# A helical minibinder against an Aphanomyces protein

The starting design is a 63-residue minibinder made of two helices and a connecting loop. Its target is a trichohyalin-plectin-homology domain-containing protein from Aphanomyces, possibly just one domain of it.

Target: MLLRANRRTRMKNLAKRRKRRLYAQLQAQLEEDVAPEEVERIAMEAEEARQVCHETWLRATAAADAKFKKKQRILEERRRLMDDIKQQMEQESLEKEMQEKEEREAMALARESKRQAKSAHPKHPQRTV

Starting design: MSKEKKKKVLEKVDELLDEFDEFVITYDEQKESGKNPSEDINESEVEEVLKKGKKFFERILKR

Structure prediction before any mutation:
């Protein structure tokens, strides 16, 4: 990791210097008394090279780029599905809690009714007596 | 002499150099890390890009 970062920085610095040198050489070459035919030829060759490199680069990375975009779509779809499942589980959990709460309340109400019946009958309890 | 045409040539070369350098650095980084970047990148077409970029600069700067 650390060695990779240092190497990338070194390579970027080397590339920057190479680019600056090549750019300056071409600029100086074009600033000389270059025949108009030569400038036109260089322009045509530069455009042709740019298009070929661009198209070749797109082909070289086409599978990786397509794979990345496809992965992003699949991950997005999975995220949506996981959100839907999570929401459904939360809804089921809430329904279960409400059902359990209703059962506890019903049992408490039944106990209170039974306690009130006992309390109402302590003075007159059912005795075998 | 058209200064505008000379400027367009320099701009195209600048764009080419930026793309080429970033591609080479990214590819070298992936190859060095030992991850399987080659499954996602066609190595023979990478070599083609390197070869064609090199040929372009040899043609342009020799003149």
């Amino acid at each position: 990791m650390l060695l990779r970062a240092n190497r990338r920085t070194r390579m970027k610095n080397l590339a920057k210097r190479r680019k600056r040198r090549l750019y300056a050489q071409l600029q100086a070459q074009l600033e000389e008394d270059v025949a108009p035919e030569e400038v036109e030829r260089i322009a045509m060759e530069a455009e042709e090279a740019r298009q070929v490199c661009h198209e070749t680069w797109l082909r070289a990375t086409a599978a990786a780029d397509a794979k990345f975009k496809k992965k992003q779509r699949i991950l997005e779809e999975r995220r949506r599905l996981m959100d839907d499942i999570k929401q459904q589980m939360e809804q089921e959990s809430l329904e279960k809690e409400m059902q359990e709460k209703e059962e506890r309340e019903a049992m408490a109400l039944a106990r209170e009714s039974k306690r009130q019946a006992k309390s109402a009958h302590p003075k007159h309890p059912q005795r075998t007596v | 002499m058209s200064k505008e045409k000379k400027k367009k040539v320099l701009e195209k070369v600048d764009e080419l150099l930026d793309e080429f350098d970033e591609f080479v650095i990214t590819y070298d980084e992936q190859k060095e890390s030992g991850k399987n970047p080659s499954e996602d990148i066609n190595e023979s077409e990478v070599e083609e890009v390197l070869k064609k970029g090199k040929k372009f600069f040899e043609r342009i700067l020799k003149r």

All structures and binding changes here are computational predictions, and none has been confirmed by measurement.

The binder's first helix makes most of the contacts. Its Val9, Leu10, Val13 and Leu17 cover a largely nonpolar patch that includes the target's Leu22, Tyr23, Leu26 and Leu30. Its acidic residues pair with the target's Arg7, Arg8 and Lys19, while the second helix lies along the target from Ile42 to Ala60. Each variant is compared with the parent sequence, meaning the best design so far.

## E19Y + I25L + E32Q

Within the binder, E19Y + I25L + E32Q increases predicted affinity for the target. The binder's Glu19 only grazes target His54, whereas Tyr19 hydrogen-bonds to it and packs against it and Cys53. Leu25 keeps the target's Met11 and Lys12 but lets go of Arg8. Gln32 stays on target Arg7 and adds a backbone hydrogen bond with target Arg4.

The ring's broader contact is a plausible contributor, though no swap is isolated. All three are carried forward.

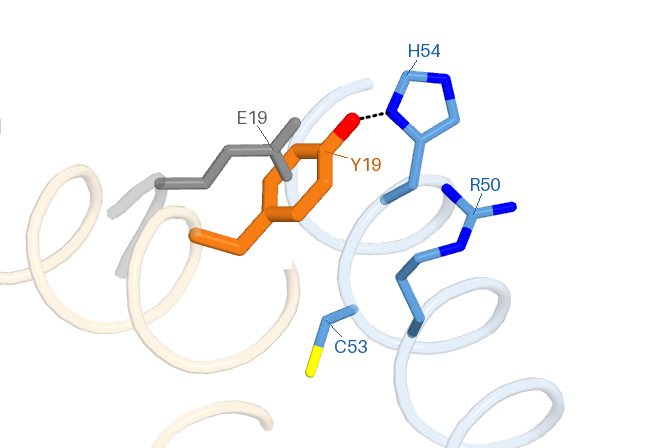
E19Y beside target Arg50, Cys53 and His54, with the old side chain in gray, the new one in orange and target residues in blue. The close-ups each come from a single predicted structure, whose polar contacts are dashed; the text follows the consensus of the predictions, so the two can differ.

## V9I + D21V

The binder is changed by V9I + D21V, and a severe impairment of binding is predicted. In the parent sequence, Val9 touches the target's Leu30 and Ala43, and Asp21 rests on target Ala15. The variant has no reliable modelled placement, so its contacts cannot explain the loss. Removing an acid near a basic stretch of the target is one possible cause. Neither swap is kept.

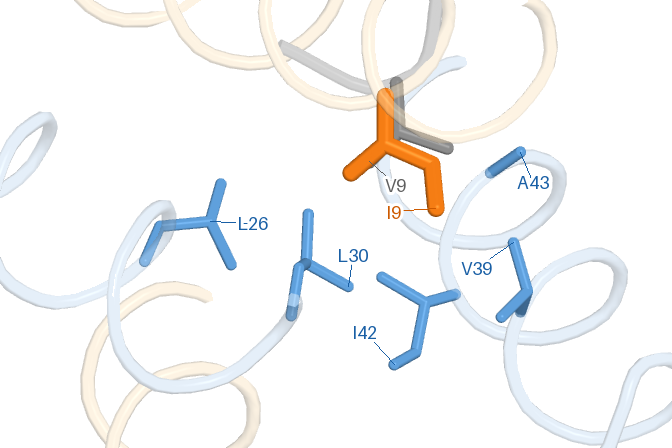
V9I with target Leu26, Leu30, Val39, Ile42 and Ala43.

## K12N

As for K12N, the binder is predicted to end up binding better. Its Lys12 forms a salt bridge with target Glu47. Asn12 replaces this with a hydrogen bond and also packs against target Ala46.

This lone swap earns the credit despite giving up a charge pair. A short, neutral amide may fit more comfortably here than a long cation, particularly with target Arg50 nearby. Asn12 joins the parent sequence.

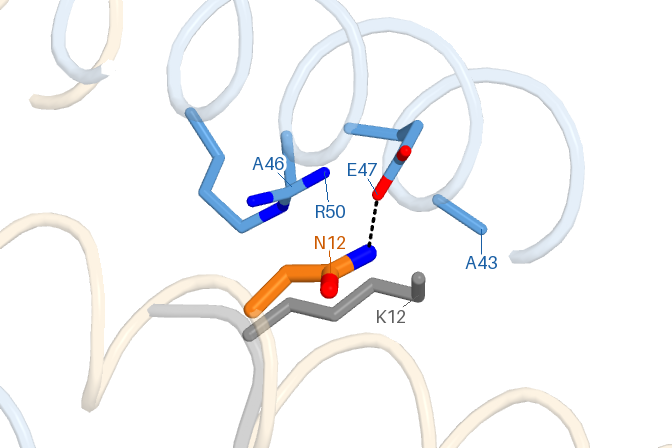
K12N with target Ala43, Ala46, Glu47 and Arg50.

## S2D + F20Y + F57L

Swapped into the parent sequence, S2D + F20Y + F57L greatly impairs predicted binding. Beforehand, the binder's Phe20 packs against target Cys53, while Ser2 and Phe57 only brush the target's Val39 and Leu22, respectively. The new complex cannot be modelled with confidence, leaving the cause unresolved. The parent sequence stands.

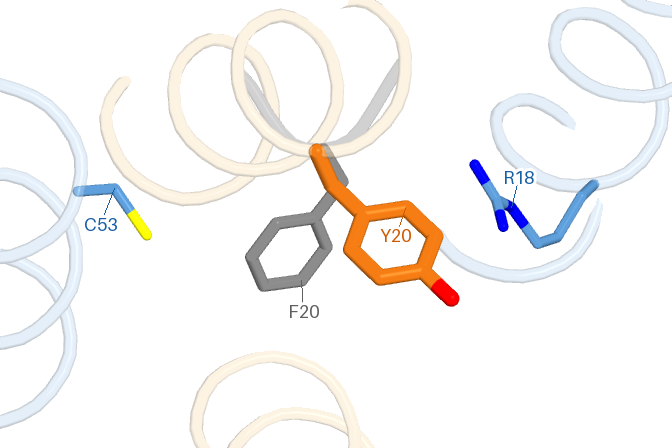
F20Y with target Arg18 and Cys53.

## V9I + E45D

Compared with the parent sequence, the V9I + E45D variant is predicted to bind better. The binder's Ile9 meets the same target residues as Val9, namely Leu30, Ile42 and Ala43, and its extra carbon may fill that nonpolar space more fully. On the second helix, Asp45 preserves the salt bridge to target Arg59 and adds packing against target Thr56.

Both swaps are kept. Since isoleucine is tolerated here, suspicion for the earlier V9I + D21V loss shifts toward D21V, although the parent sequences differ.

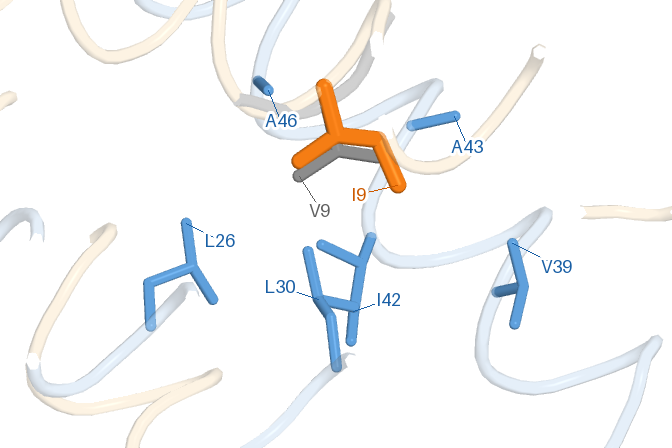
V9I among target Leu26, Leu30, Ile42, Ala43 and Ala46.

## K5P + I9A + D28S

Introducing K5P + I9A + D28S sharply lowers the binder's predicted affinity. Pro5 gives up the lysine's salt bridge to target Glu40 and most of its packing on target Val39 and Ala43. Proline also lacks the backbone hydrogen that helices use for hydrogen bonding. Ala9 no longer reaches target Leu30, and Ser28 loses both the salt bridge to target Arg7 and the packing on target Met11.

With both ends of the first helix losing contacts, the blame cannot be divided. The variant is dropped.

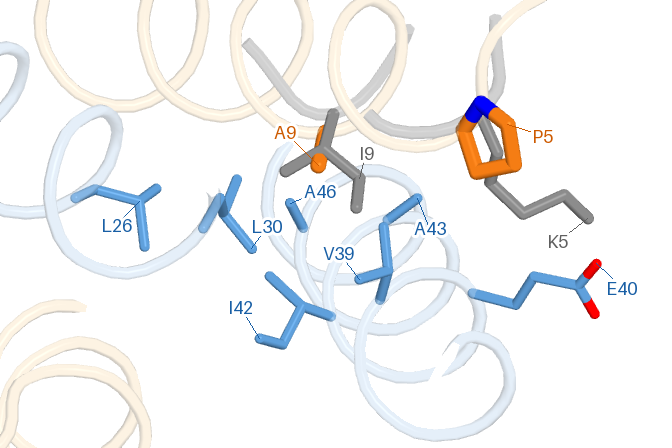
I9A and K5P with target Leu30, Val39, Glu40, Ile42 and Ala43.

## D28S + Q30F

Within the binder, D28S + Q30F decreases predicted affinity. Ser28 again cannot replace the aspartate's salt bridge, retaining only faint contact with target Arg7 and Met11. Binder position 30 has no lasting contact as either glutamine or phenylalanine, so the lost charge pair is the likelier cause. The milder decline suggests that K5P, I9A or both added to the previous variant's loss. Neither swap is retained.

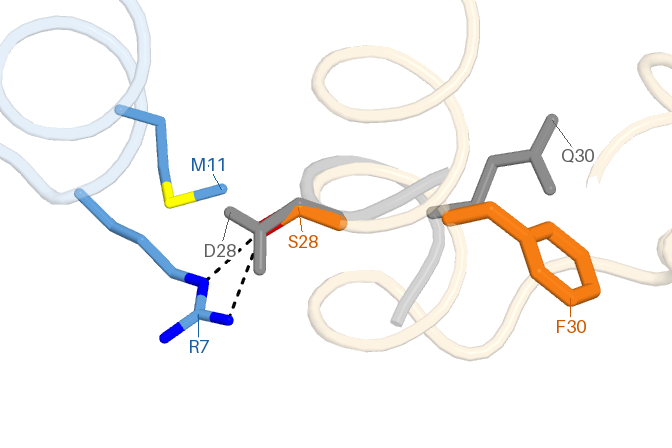
D28S and Q30F with target Arg7 and Met11.

## F20E + F23L + T26R + K35A

The binder is changed by F20E + F23L + T26R + K35A, and enhanced binding is predicted. Its Phe20, by now packed against target Arg18, becomes a glutamate that forms a salt bridge with it. Where Thr26 hardly touches target Trp57, the longer Arg26 reaches target Thr61 and pairs with target Asp65. Leu23 keeps the target's Trp57 but gives up Thr56 and Ala60. Loop position 35 stays clear of the target.

The new charge pairs may outweigh the reduced aromatic packing. All four swaps are carried forward.

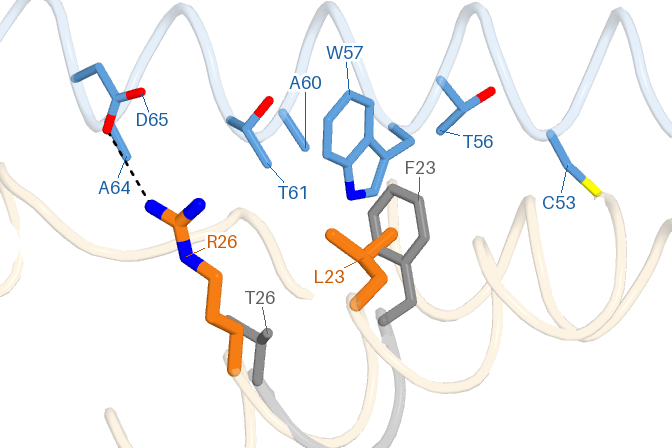
F23L and T26R with target Thr56, Trp57, Ala60, Thr61 and Asp65.

## K6F + N12F

As for K6F + N12F, the binder is expected to end up binding far worse. In the parent sequence, Lys6 hydrogen-bonds to the backbone of target Leu30 and packs against that residue and Val39. The binder's Asn12 sits against target Ala46 and Arg50.

No dependable arrangement emerges for the variant, so any reason is tentative. Phenylalanine side chains cannot donate hydrogen bonds, and a ring may crowd the site that favors asparagine. Both swaps are discarded.

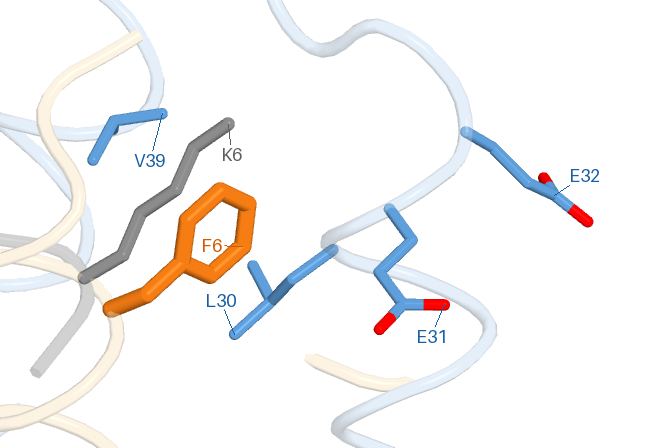
K6F with target Leu30, Glu31, Glu32 and Val39.

## L17M + N36Q + I41S + F57W

Swapped into the parent sequence, L17M + N36Q + I41S + F57W leaves predicted binding about the same. The binder's Met17 packs on target Lys19 and Leu22 just as leucine does. Its Trp57 keeps target Leu22 and extends to Leu26. In the loop, Gln36 and Ser41 shed only marginal contacts with the target's Lys71 and Ala60.

Preserving nonpolar character at binder positions 17 and 57 may explain the tolerance. The parent sequence is unchanged.

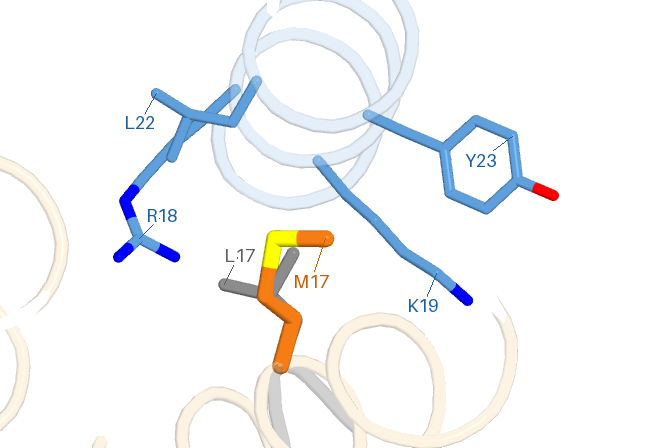
L17M with target Arg18, Lys19, Leu22 and Tyr23.

## Y19G + E22R + L23V + E48R

Set against the parent sequence, the Y19G + E22R + L23V + E48R variant is predicted to bind about equally well. Gly19 abandons nearly all of the tyrosine's packing on target Cys53, His54 and Trp57. Val23 loosens its contact with that tryptophan, while Arg22 packs on it as glutamate does. Arg48 forfeits a salt bridge to target Arg59.

Small gains elsewhere, including a hydrogen bond from binder Asn12 to target Glu47, do not clearly explain the even result. It cautions against treating the binder's Tyr19 as essential. Nothing is carried forward.

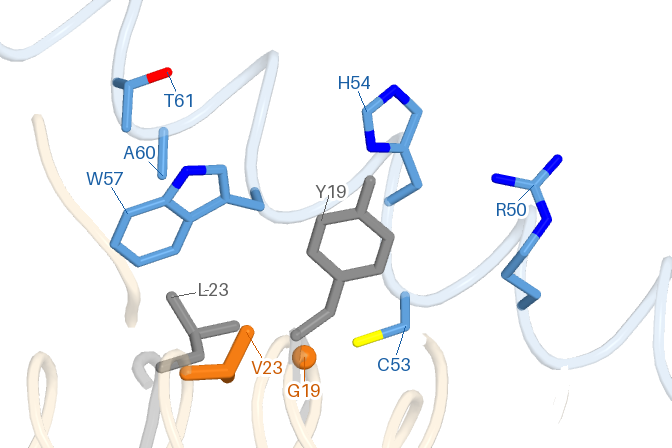
Y19G and L23V with target Cys53, His54, Trp57 and Ala60.

## E22D + P37Q + E48I

Introducing E22D + P37Q + E48I raises the binder's predicted affinity. Asp22 keeps the packing on target Trp57 and adds a hydrogen bond to it. Ile48 trades the salt bridge with target Arg59 for packing on target Thr56, perhaps affordable because binder Asp45 still pairs with that arginine. Loop position 37 has no stable contact before or after.

Elsewhere, the binder's Lys8 pairs with target Asp83 and Asn12 hydrogen-bonds to target Arg79, though Glu15 comes close to the like-charged target Glu76. The gain may therefore be partly indirect. This variant becomes the parent sequence.

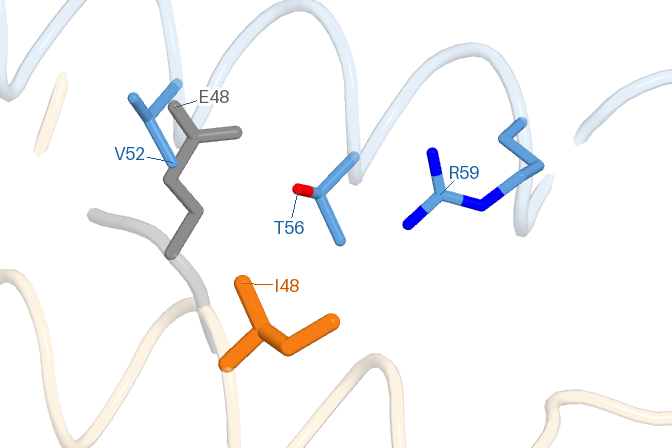
E48I with target Val52, Thr56 and Arg59.

## L10E + E29D + E39N + I41V

Within the binder, L10E + E29D + E39N + I41V decreases predicted affinity. Its Leu10 packs against target Tyr23, Leu26, Gln27 and Leu30, but Glu10 retains only Tyr23. The other swaps look mild: Asp29 keeps the salt bridge to target Arg8, Asn39 stays on target Ala63, and Val41 settles onto target Ala60.

A charge in the nonpolar patch is the most plausible cause, although the bonds to target Arg79 and Asp83 also vanish. The variant is set aside.

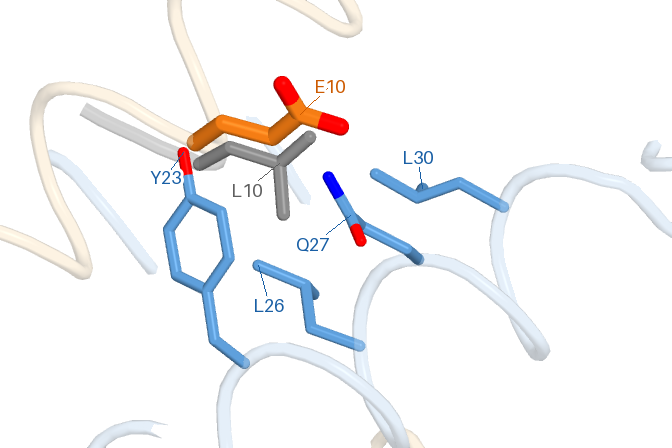
L10E with target Tyr23, Leu26, Gln27 and Leu30.

## E4D + L17E + V24S

The binder is changed by E4D + L17E + V24S, and the prediction is impaired binding. Glu17 gives up the leucine's packing on target Lys19 and Leu22 for a salt bridge with target Arg20. Asp4 loses contact with target Lys86, and Ser24 loses a glancing touch on target Met11. The bonds to target Arg79 and Asp83 disappear again.

Together with the tolerated methionine, this suggests that binder position 17 needs nonpolar bulk more than a charge partner. The swaps are not kept.

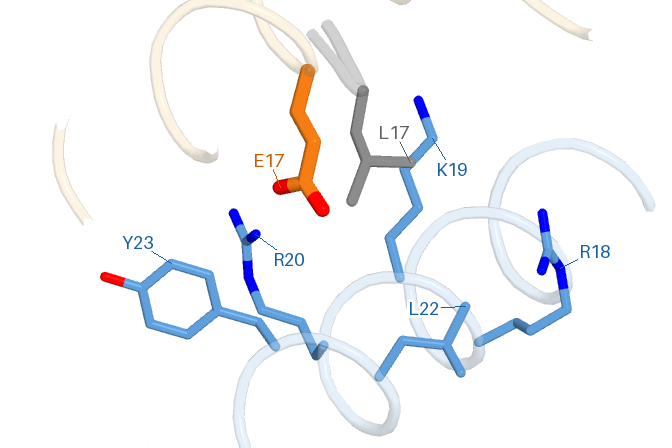
L17E with target Arg18, Lys19, Arg20, Leu22 and Tyr23.

## D14S + L16M + D45A

As for D14S + L16M + D45A, the binder is predicted to bind about as well as before. Ser14 replaces a salt bridge to target Lys19 with a hydrogen bond and stays against target Tyr23. Met16 keeps the target's Ala49 and Cys53 but not Arg50. Ala45 loses the salt bridge to target Arg59 and most of its packing on target Thr56 and Ala60.

These charge pairs may contribute little, as is common for salt bridges exposed to water. The parent sequence stays.

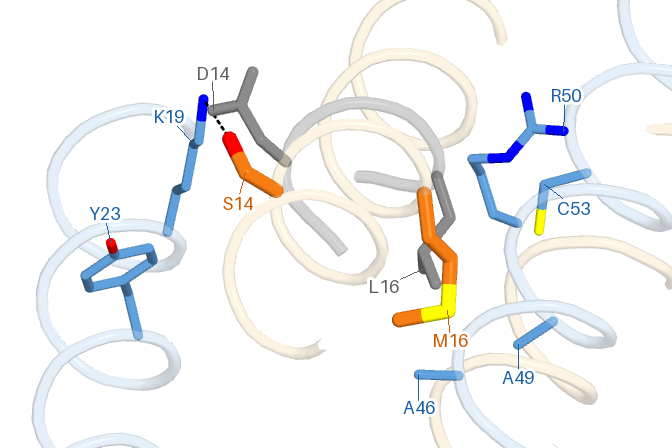
L16M and D14S with target Lys19, Tyr23, Ala49, Arg50 and Cys53.

## S2A + E11D

Swapped into the parent sequence, S2A + E11D does not appreciably alter predicted binding. The binder's Ser2 only skims target Val39, and its Glu11 only skims target Arg79. Neither replacement holds a contact, and there is probably little to lose at these fringe positions. Neither is adopted.

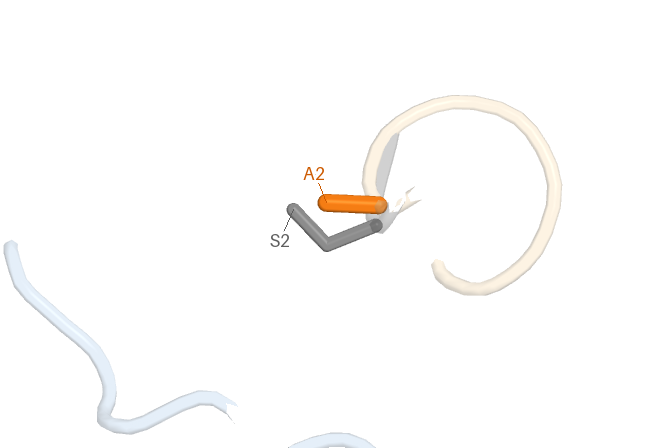
S2A, with no target residue close enough to be drawn.

## The resulting design

The overall best is the E22D + P37Q + E48I variant, which also carries V9I, K12N, E19Y, F20E, F23L, I25L, T26R, E32Q, K35A and E45D. It is predicted to bind far better than the starting design, with a confidently modelled interface.

Final design: MSKEKKKKILENVDELLDYEDDLVLRYDEQKQSGANQSEDINESDVEIVLKKGKKFFERILKR

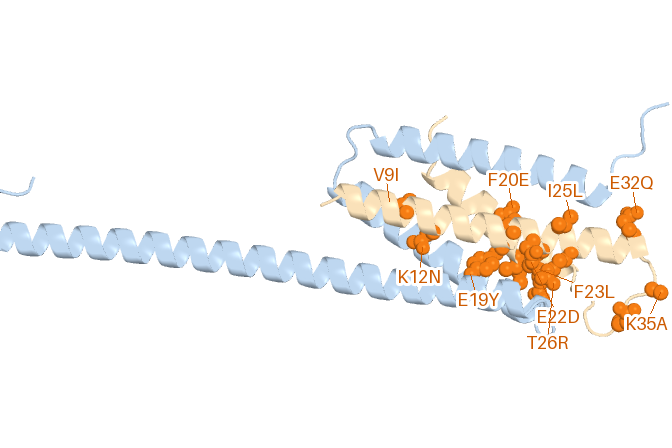
The whole final complex, with the target in pale blue, the binder in pale orange and side chains that differ from the start as orange spheres.

## What this target wants

The predictions favor a nonpolar stripe on the binder's first helix, with Ile9, Leu10, Val13 and Leu17 covering the target's Leu22, Tyr23, Leu26, Leu30 and Ile42. The binder's Phe56, Phe57 and Ile60 add packing from the second helix. At binder position 12 they favor asparagine over lysine, the only preference tested by a lone swap.

Around this core, the favored design matches the target's charges. Binder Glu20 and Asp21 pair with target Arg18, Asp28 with target Arg7, Lys5 with target Glu40, and Arg26 with target Asp65. Binder Asp22 hydrogen-bonds to target Trp57, and Lys6 to the backbone of target Leu30. Not every salt bridge seems necessary, since those at binder positions 14, 45 and 48 can be given up without a net predicted loss.

The predictions argue against acids at binder positions 10 and 17, and against removing the acids at 21 and 28. They also disfavor variants with proline at 5 and alanine at 9, or phenylalanine at 6 and 12. Because these swaps come in groups, each warning is an inference about a likely cause.